Side-chain substitutions in a nanobody designed against dihydroneopterin aldolase

The starting design was a nanobody of 115 residues that could not be placed reliably on its target, dihydroneopterin aldolase from Campylobacterota. All structures and binding outcomes here were computer predictions, not measurements.

Target sequence: MTIHIEDLKFQCIIGILDFERQNPQDVVINLTLDYKYEKNFLNYADIVQKIKDVMIKSEFLLIEDALDYLNLKLIKEYSSIKSMNIKITKPSILPDCKVSVSNSYKSQS

Starting nanobody sequence: QLQLVESGGGLVQAGGSMRLSCAASRNDDEISMGWHRQAPGKQRELVAKILYRFTSYADSVKGRFTISRDNTKNTVYLQMNSLKVEDTAVYYCAARDLAGGESYWGQGTQVTVSS

A model of the two together, with the target as the first chain:
């Protein structure tokens, strides 16, 4: 089973620049995850809330750290997850482009 | 606060194998552990990392290198097979506390691959 979370938008503290440490900015998260369905569906509303809670609480310095930590927290809570692709976008950090970082994660059996 | 002690480097012929070890002063599966390398005249580059049960590799080492963790010994290993002269570098064990953004480094161990 694959869950697609597209264009999840909210504000959080993220980044190393002085104004980023003091001011929440918009982030956009795109996530796909594959999980082994046996009896229970994963609740996508709970996953969305978990993503938001982690990002808001952690105030990450690097997007790379945010990607790794989101993967860690989701797989520890949802053991049926087999793989994930996560992209985090800072749509307003540069005047002339959007900046994003993404990674893919596969479970090892 | 986190101490890293590397071992296992040395001289090896091209095509050979070598295993690096990194002992950590504590076990924490929420800390990313990995190996970086720096060849003479080049920038330090990530080689492999492990976080919990997930691994990632630089493209130049995929299929030849394997990172693993022994949680009972607080030790991370880098198994290097099919070594090339281009793999010659100082290899550093590294740890990163993702929530705090802190990085910890070992002293480095020399790996020399001879033709």
């Amino acid at each position: 089973m694959t869950i697609h979370i597209e264009d999840l938008k909210f504000q959080c503290i993220i980044g190393i620049l002085d104004f980023e440490r003091q001011n929440p900015q918009d982030v956009v998260i795109n996530l796909t995850l594959d999980y082994k369905y046996e009896k229970n569906f994963l609740n996508y509303a709970d996953i969305v809330q978990k993503i938001k809670d982690v990002m808001i609480k952690s105030e990450f310095l690097l997007i790379e750290d945010a990607l790794d930590y989101l993967n860690l927290k989701l797989i520890k809570e949802y053991s049926s997850i087999k793989s994930m692709n996560i992209k985090i976008t800072k749509p307003s950090i540069l005047p002339d482009c959007k900046v994003s970082v993404s990674n893919s994660y596969k479970s090892q059996s | 606060q986190l101490q890293l002690v590397e071992s296992g480097g040395g001289l090896v012929q091209a095509g050979g194998s070598m295993r690096l070890s990194c002992a950590a002063s504590r076990n924490d599966d929420e800390i990313s552990m990995g190996w970086h390398r720096q060849a003479p005249g080049k920038q330090r580059e990530l080689v492999a990392k492990i976080l919990y049960r997930f691994t990632s590799y630089a493209d130049s080492v995929k299929g030849r290198f394997t990172i693993s963790r022994d949680n009972t010994k607080n030790t991370v290993y880098l198994q290097m097979n099919s070594l090339k002269v281009e793999d010659t570098a100082v290899y550093y064990c590294a740890a990163r506390d993702l929530a705090g953004g802190e990085s910890y480094w070992g002293q480095g161990t020399q790996v020399t691959v001879s033709s």

Residues are numbered sequentially along each chain, not by an antibody scheme, and every substitution belongs to the binder. Each mutant was built from the best design so far, called the template, and compared with it.

The first mutant was R53P/G101D, and its predicted binding worsened. Proline removed a positive charge from CDR2 and restricted its backbone, while aspartate put a negative charge in place of a flexible CDR3 glycine. Neither this mutant nor the starting design had a dependable pose, so contacts could not explain the difference. The starting design remained the template.

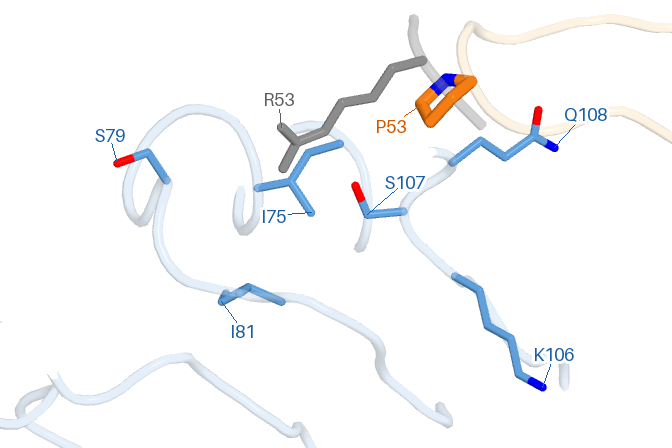
R53P is shown near target I75, S79, I81 and Q108, with the old side chain in gray, the new one in orange and target residues in blue. In every panel, a dashed line is a polar contact in that particular model; the description keeps to bonds found in a majority of the models.

Carrying Y52E/G101S, the nanobody was predicted to bind far more strongly. It now settled into a defined pose. In CDR2, E52 lay against the target's helical residues L72, I75 and K76, while in CDR3, S101 touched target L61 and hydrogen-bonded to target D65. Glutamate may have suited a spot beside a lysine, and serine supplied a hydroxyl that glycine lacks, but their contributions could not be separated. Both were carried forward in the new template.

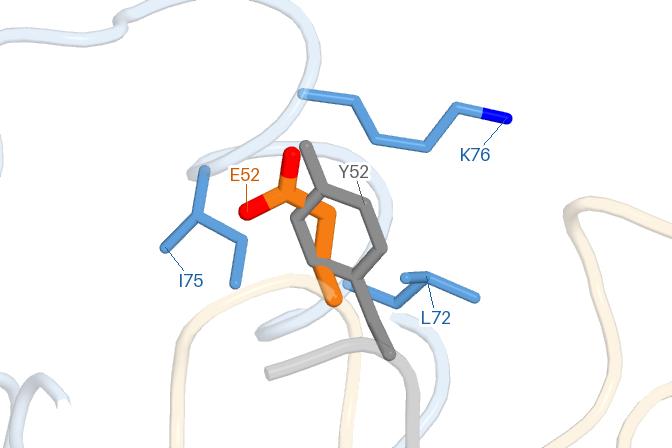
Y52E is shown with target L72, I75 and K76.

For E52D/S101T, the prediction was greatly reduced binding. The pose became uncertain, leaving no clear counterpart to the contacts of E52 with the target helix or of S101 with target L61 and D65. Aspartate is one carbon shorter than glutamate and threonine adds a methyl to serine, so reach or fit may have mattered even with the functional groups preserved.

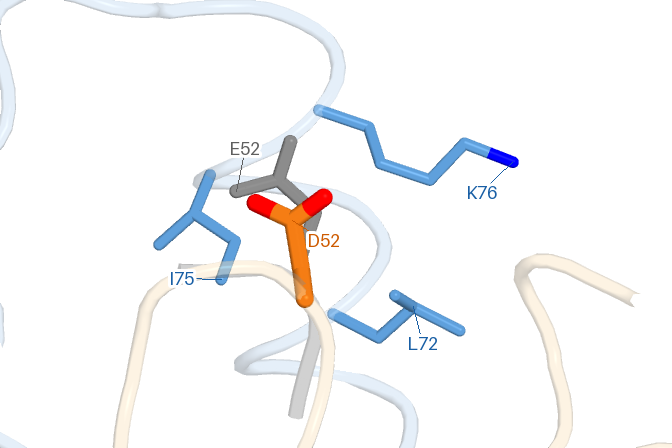
E52D is shown with target L72, I75 and K76.

The D29S/R96A form was expected to grip the target much less tightly. In the template, D29 in CDR1 formed a salt bridge with target K76, and R96 in CDR3 formed another with target D65. The mutant lacked both charges and had no reliable placement, suggesting that at least one pairing helped to orient the binder.

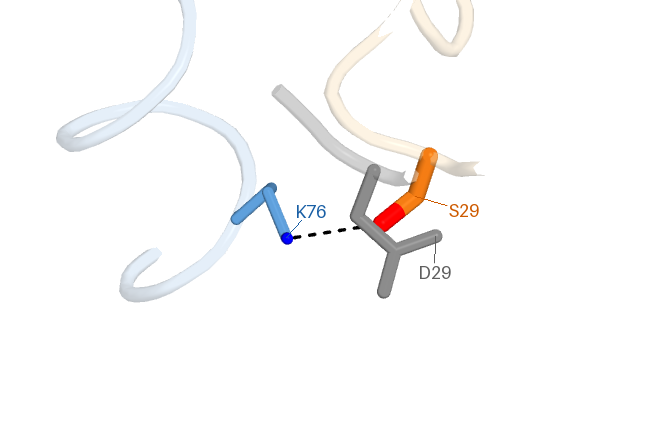
D29S is shown with target K76.

With T55Y/S101G, computed binding worsened sharply. In CDR2, Y55 kept threonine's backbone hydrogen bond to target K106 and its contact with target Q108. G101, however, only grazed target D65, without serine's hydrogen bond or its contact with target L61, and binder L98 also came away from D65. Losing the serine was a plausible cause, although the tyrosine could have contributed.

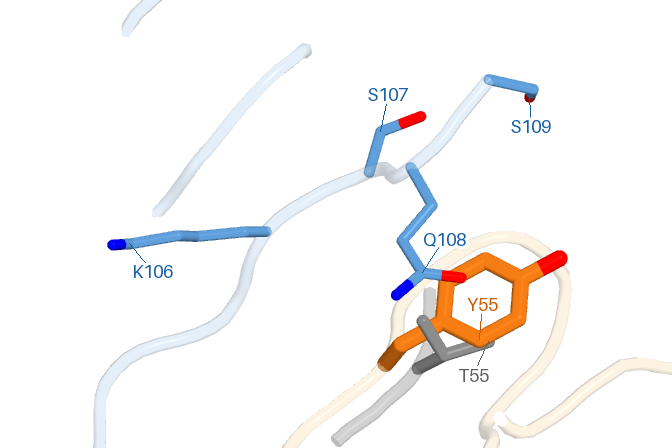
T55Y is shown with target K106, S107, Q108 and S109.

Carrying E30W/L51I, the nanobody was modelled as a far weaker binder. E30 in CDR1 had made a hydrogen bond to target Y69 and a salt bridge with target K73, whereas W30 merely brushed target L72. In CDR2, I51 kept leucine's contact with target D68 but exchanged target Y105 for L72. The lost polar bonds, the altered branching at position 51, or both may have loosened the fit.

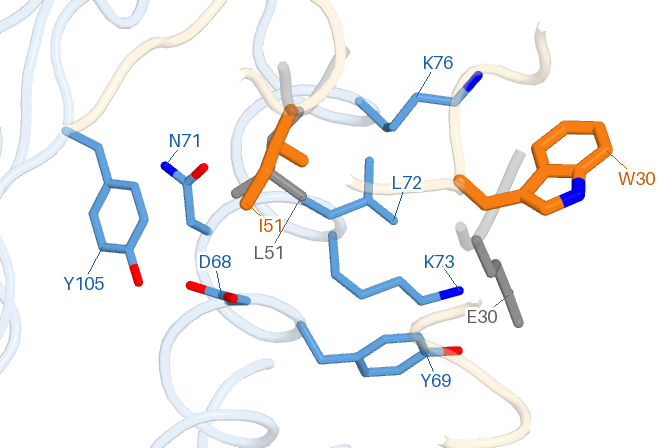
E30W/L51I is shown with target D68, Y69, L72, K73 and Y105.

The prediction for F54W/T55N was a large loss of binding. F54 in CDR2 had nestled between the target's helix and strands, touching I75, I81, K82, S83, Y105, K106 and S107. Of these, W54 reached only Y105 and K106, perhaps because its larger ring fitted poorly. N55 made no lasting contact, giving up the backbone hydrogen bond to target K106.

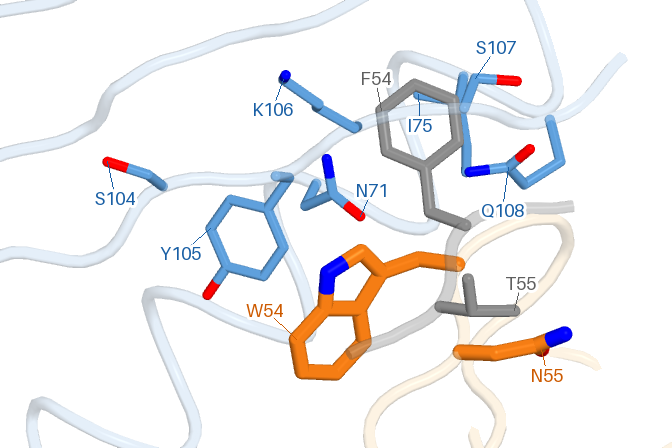
F54W/T55N is shown with target I75, Y105, K106 and Q108.

The R53S/L98R form was predicted to hold the target far less tightly. R53 had hydrogen-bonded to the backbone of target I75, Y78, S79 and I81, where the helix runs into a loop, and L98 in CDR3 had rested on target D65, D68 and Y69. No dependable pose remained. Serine was probably too short to span those backbone groups, and arginine at 98 brought no rescue despite the nearby acids.

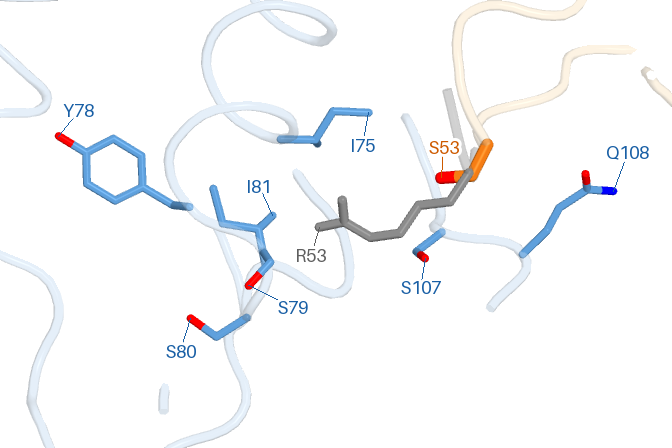
R53S is shown with target I75, Y78, S79 and I81.

With S32L/R53T, predicted binding fell steeply. S32 in CDR1 had made no consistent contact, whereas R53 had tied the binder to the target loop around S79. The mutant could not be placed with confidence. Threonine lacks arginine's reach and multiple hydrogen-bond donors, a likely explanation, though added bulk at 32 could also have disturbed the binder.

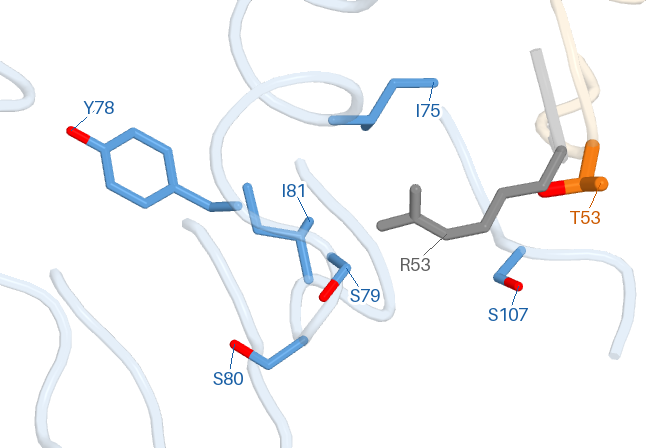
R53T is shown with target I75, Y78, S79 and I81.

Carrying D29Q/F54D, the nanobody was expected to bind much more weakly. Q29 still met target K76, through a hydrogen bond instead of a salt bridge. D54 hydrogen-bonded to target N71 and S107 but lost phenylalanine's packing against target I75, I81 and Y105, among others. The new polar bonds apparently did not repay the combined loss of a charge pair and a nonpolar anchor.

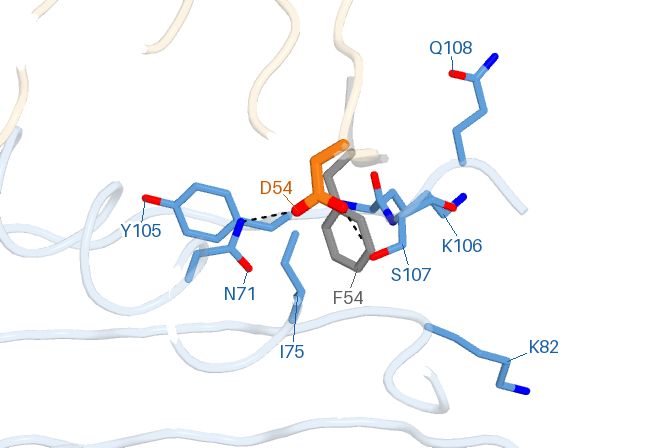
F54D is shown with target N71, I75, K106 and S107.

For R53T/F54Q, the computed result was much poorer binding. These neighbours in CDR2 had supplied the hydrogen bonds to the target loop and the broad packing between target I75 and Y105. With neutral polar side chains at both positions, no clear pose emerged, plausibly because neither role was filled.

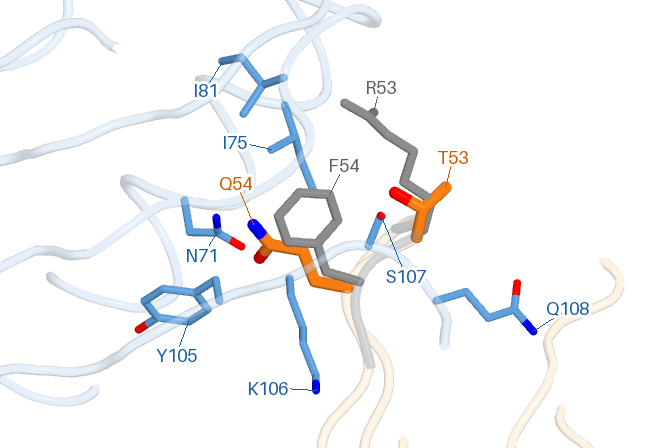
R53T/F54Q is laid onto the template's pose beside target I75, I81, Y105 and K106.

The E52V/R53Y form was modelled with a far looser grip. E52 had lain along target L72, I75 and K76, next to the backbone bonds made by binder R53, but the mutant's position was unresolved. Valine is short and uncharged, and tyrosine offers one hydroxyl in place of arginine's several donors, so either could have been responsible.

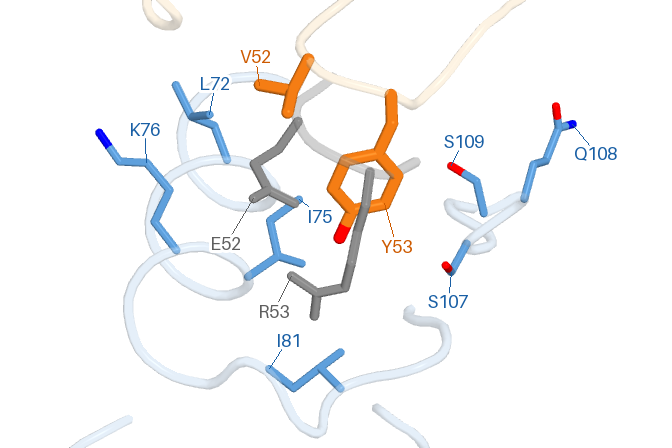
E52V/R53Y is shown with target L72, I75, K76 and I81.

With F54Q/E102K, predicted binding worsened greatly. Q54 hydrogen-bonded to target N71 and still touched target I75, Y105 and K106, but lost the rest of phenylalanine's contacts. Binder R53 also lost its bond to the backbone of target Y78. Position 102 in CDR3 had no stable contact before or after, which pointed toward the missing ring without excluding an effect of the charge reversal.

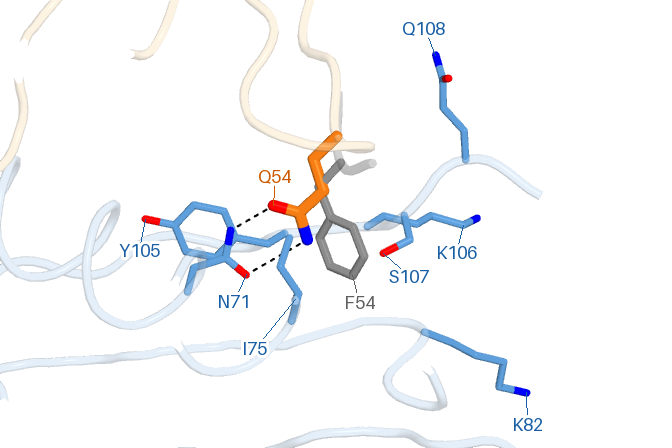
F54Q is shown with target N71, I75, Y105 and K106.

Carrying L51M/R53H, the nanobody was predicted to be a much weaker binder. L51 had sat against target D68 and Y105 while R53 engaged the target loop, and the mutant had no trustworthy pose. Histidine is shorter than arginine and mostly neutral, so it probably could not reproduce those bonds. Methionine's own effect remained unknown.

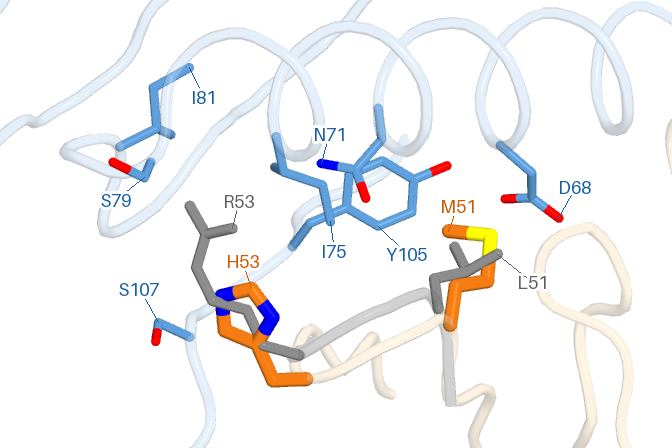
L51M/R53H is shown with target D68, I75, S79 and Y105.

The prediction for F54Y/R96H was a steep drop in binding. Y54 retained only target Y105 from phenylalanine's many partners, and binder R53 lost its bonds to target Y78 and S79. H96 made a hydrogen bond to target D65 in place of the salt bridge. The extra hydroxyl may have been hard to accommodate, and the lost charge at 96 may have added to the cost.

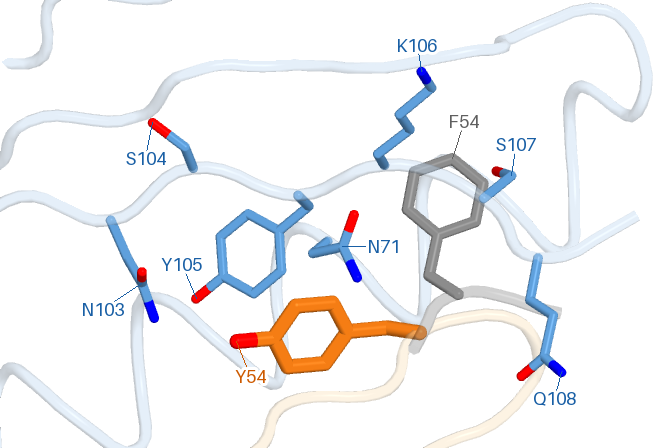
F54Y is shown with target N71, Y105, K106 and S107.

The F54I/L98F form was expected to hold on far less firmly. F54 had filled the space between target I75 and Y105, and L98 had covered target D65, D68 and Y69, but the mutant found no settled position. Both sites stayed hydrophobic, which suggested that shape mattered at one or both.

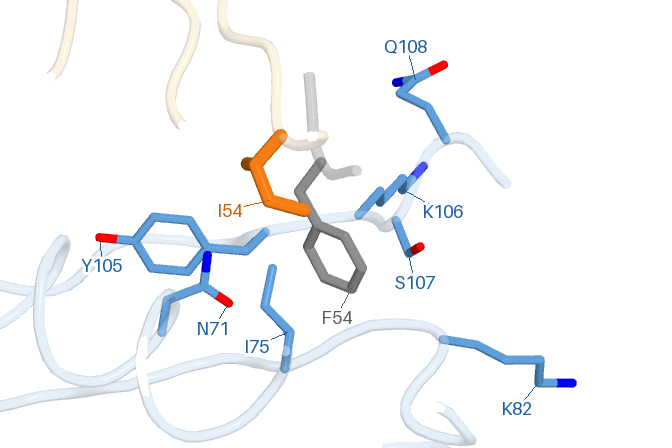
F54I is shown with target I75, K82, Y105 and K106.

With R53Q/L98Y, computed binding again worsened greatly. The template's contacts with the target loop and with target D65, D68 and Y69 gave way to an uncertain pose. Glutamine can donate hydrogen bonds but lacks arginine's length and charge, and tyrosine may have been too bulky for leucine's place on the helix.

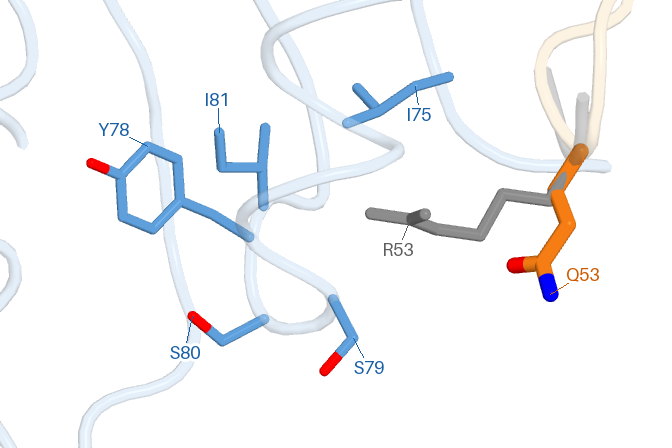
R53Q is laid onto the template's pose beside target I75, Y78, S79 and I81.

Carrying E30D/I31Y, the nanobody was predicted to bind more strongly. In CDR1, E30 had engaged target Y69 and K73, whereas D30 left Y69 and formed salt bridges with both target K73 and K76. Y31 lightly touched target L72, where isoleucine had made no lasting contact. The shorter acid may have sat better between the two lysines, though its effect was not isolated from the tyrosine's. Both substitutions were kept.

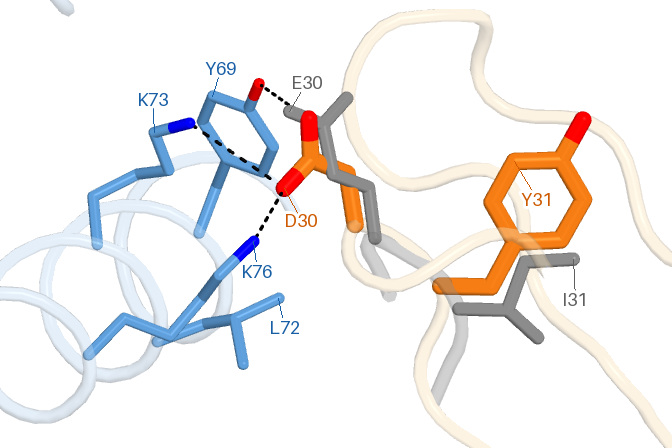
E30D/I31Y is shown with target Y69, L72, K73 and K76.

The best design overall thus carried E30D/I31Y/Y52E/G101S. It had a confidently modelled interface and was predicted to bind far better than the starting design.

Final nanobody sequence: QLQLVESGGGLVQAGGSMRLSCAASRNDDDYSMGWHRQAPGKQRELVAKILERFTSYADSVKGRFTISRDNTKNTVYLQMNSLKVEDTAVYYCAARDLAGSESYWGQGTQVTVSS

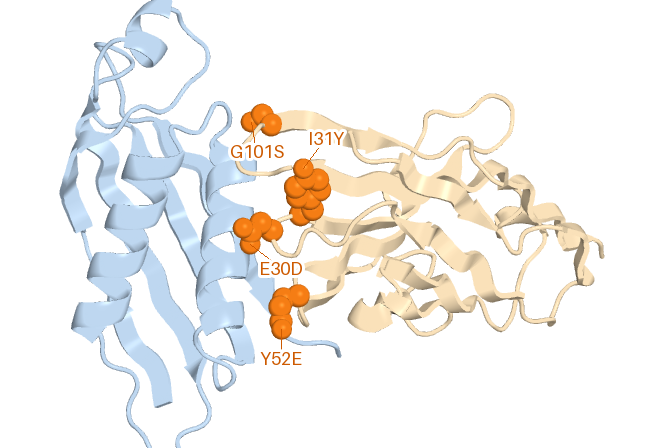
The whole final complex is shown with the target in pale blue, the binder in pale orange and the side chains that differ from the start as orange spheres.

For this target, the predictions favored an interface centred on the binder's CDR2. Phenylalanine at 54 fitted between the target's helix and strands, and arginine at 53 bonded to the backbone of target I75, Y78, S79 and I81. Beside them, glutamate at 52 lay along target L72, I75 and K76, leucine at 51 met target D68 and Y105, and threonine at 55 touched target Q108.

Around that centre, the predictions favored charges complementary to the target helix. Binder D30 paired with target K73 and K76, while binder K49 and R96 paired with target D68 and D65 respectively. In CDR3, L98 and A99 provided compact packing against target Y69, and serine at 101 offered a small hydroxyl-bearing side chain to target D65.

The predictions argued most consistently against replacing binder R53 or F54, even with another aromatic ring at 54. They also disfavored mutants that enlarged position 98, removed the charges at 29, 30 or 96, shortened the glutamate at 52 or replaced the serine at 101. Because substitutions always came in pairs, each preference was an inference, best supported where several different replacements pointed the same way.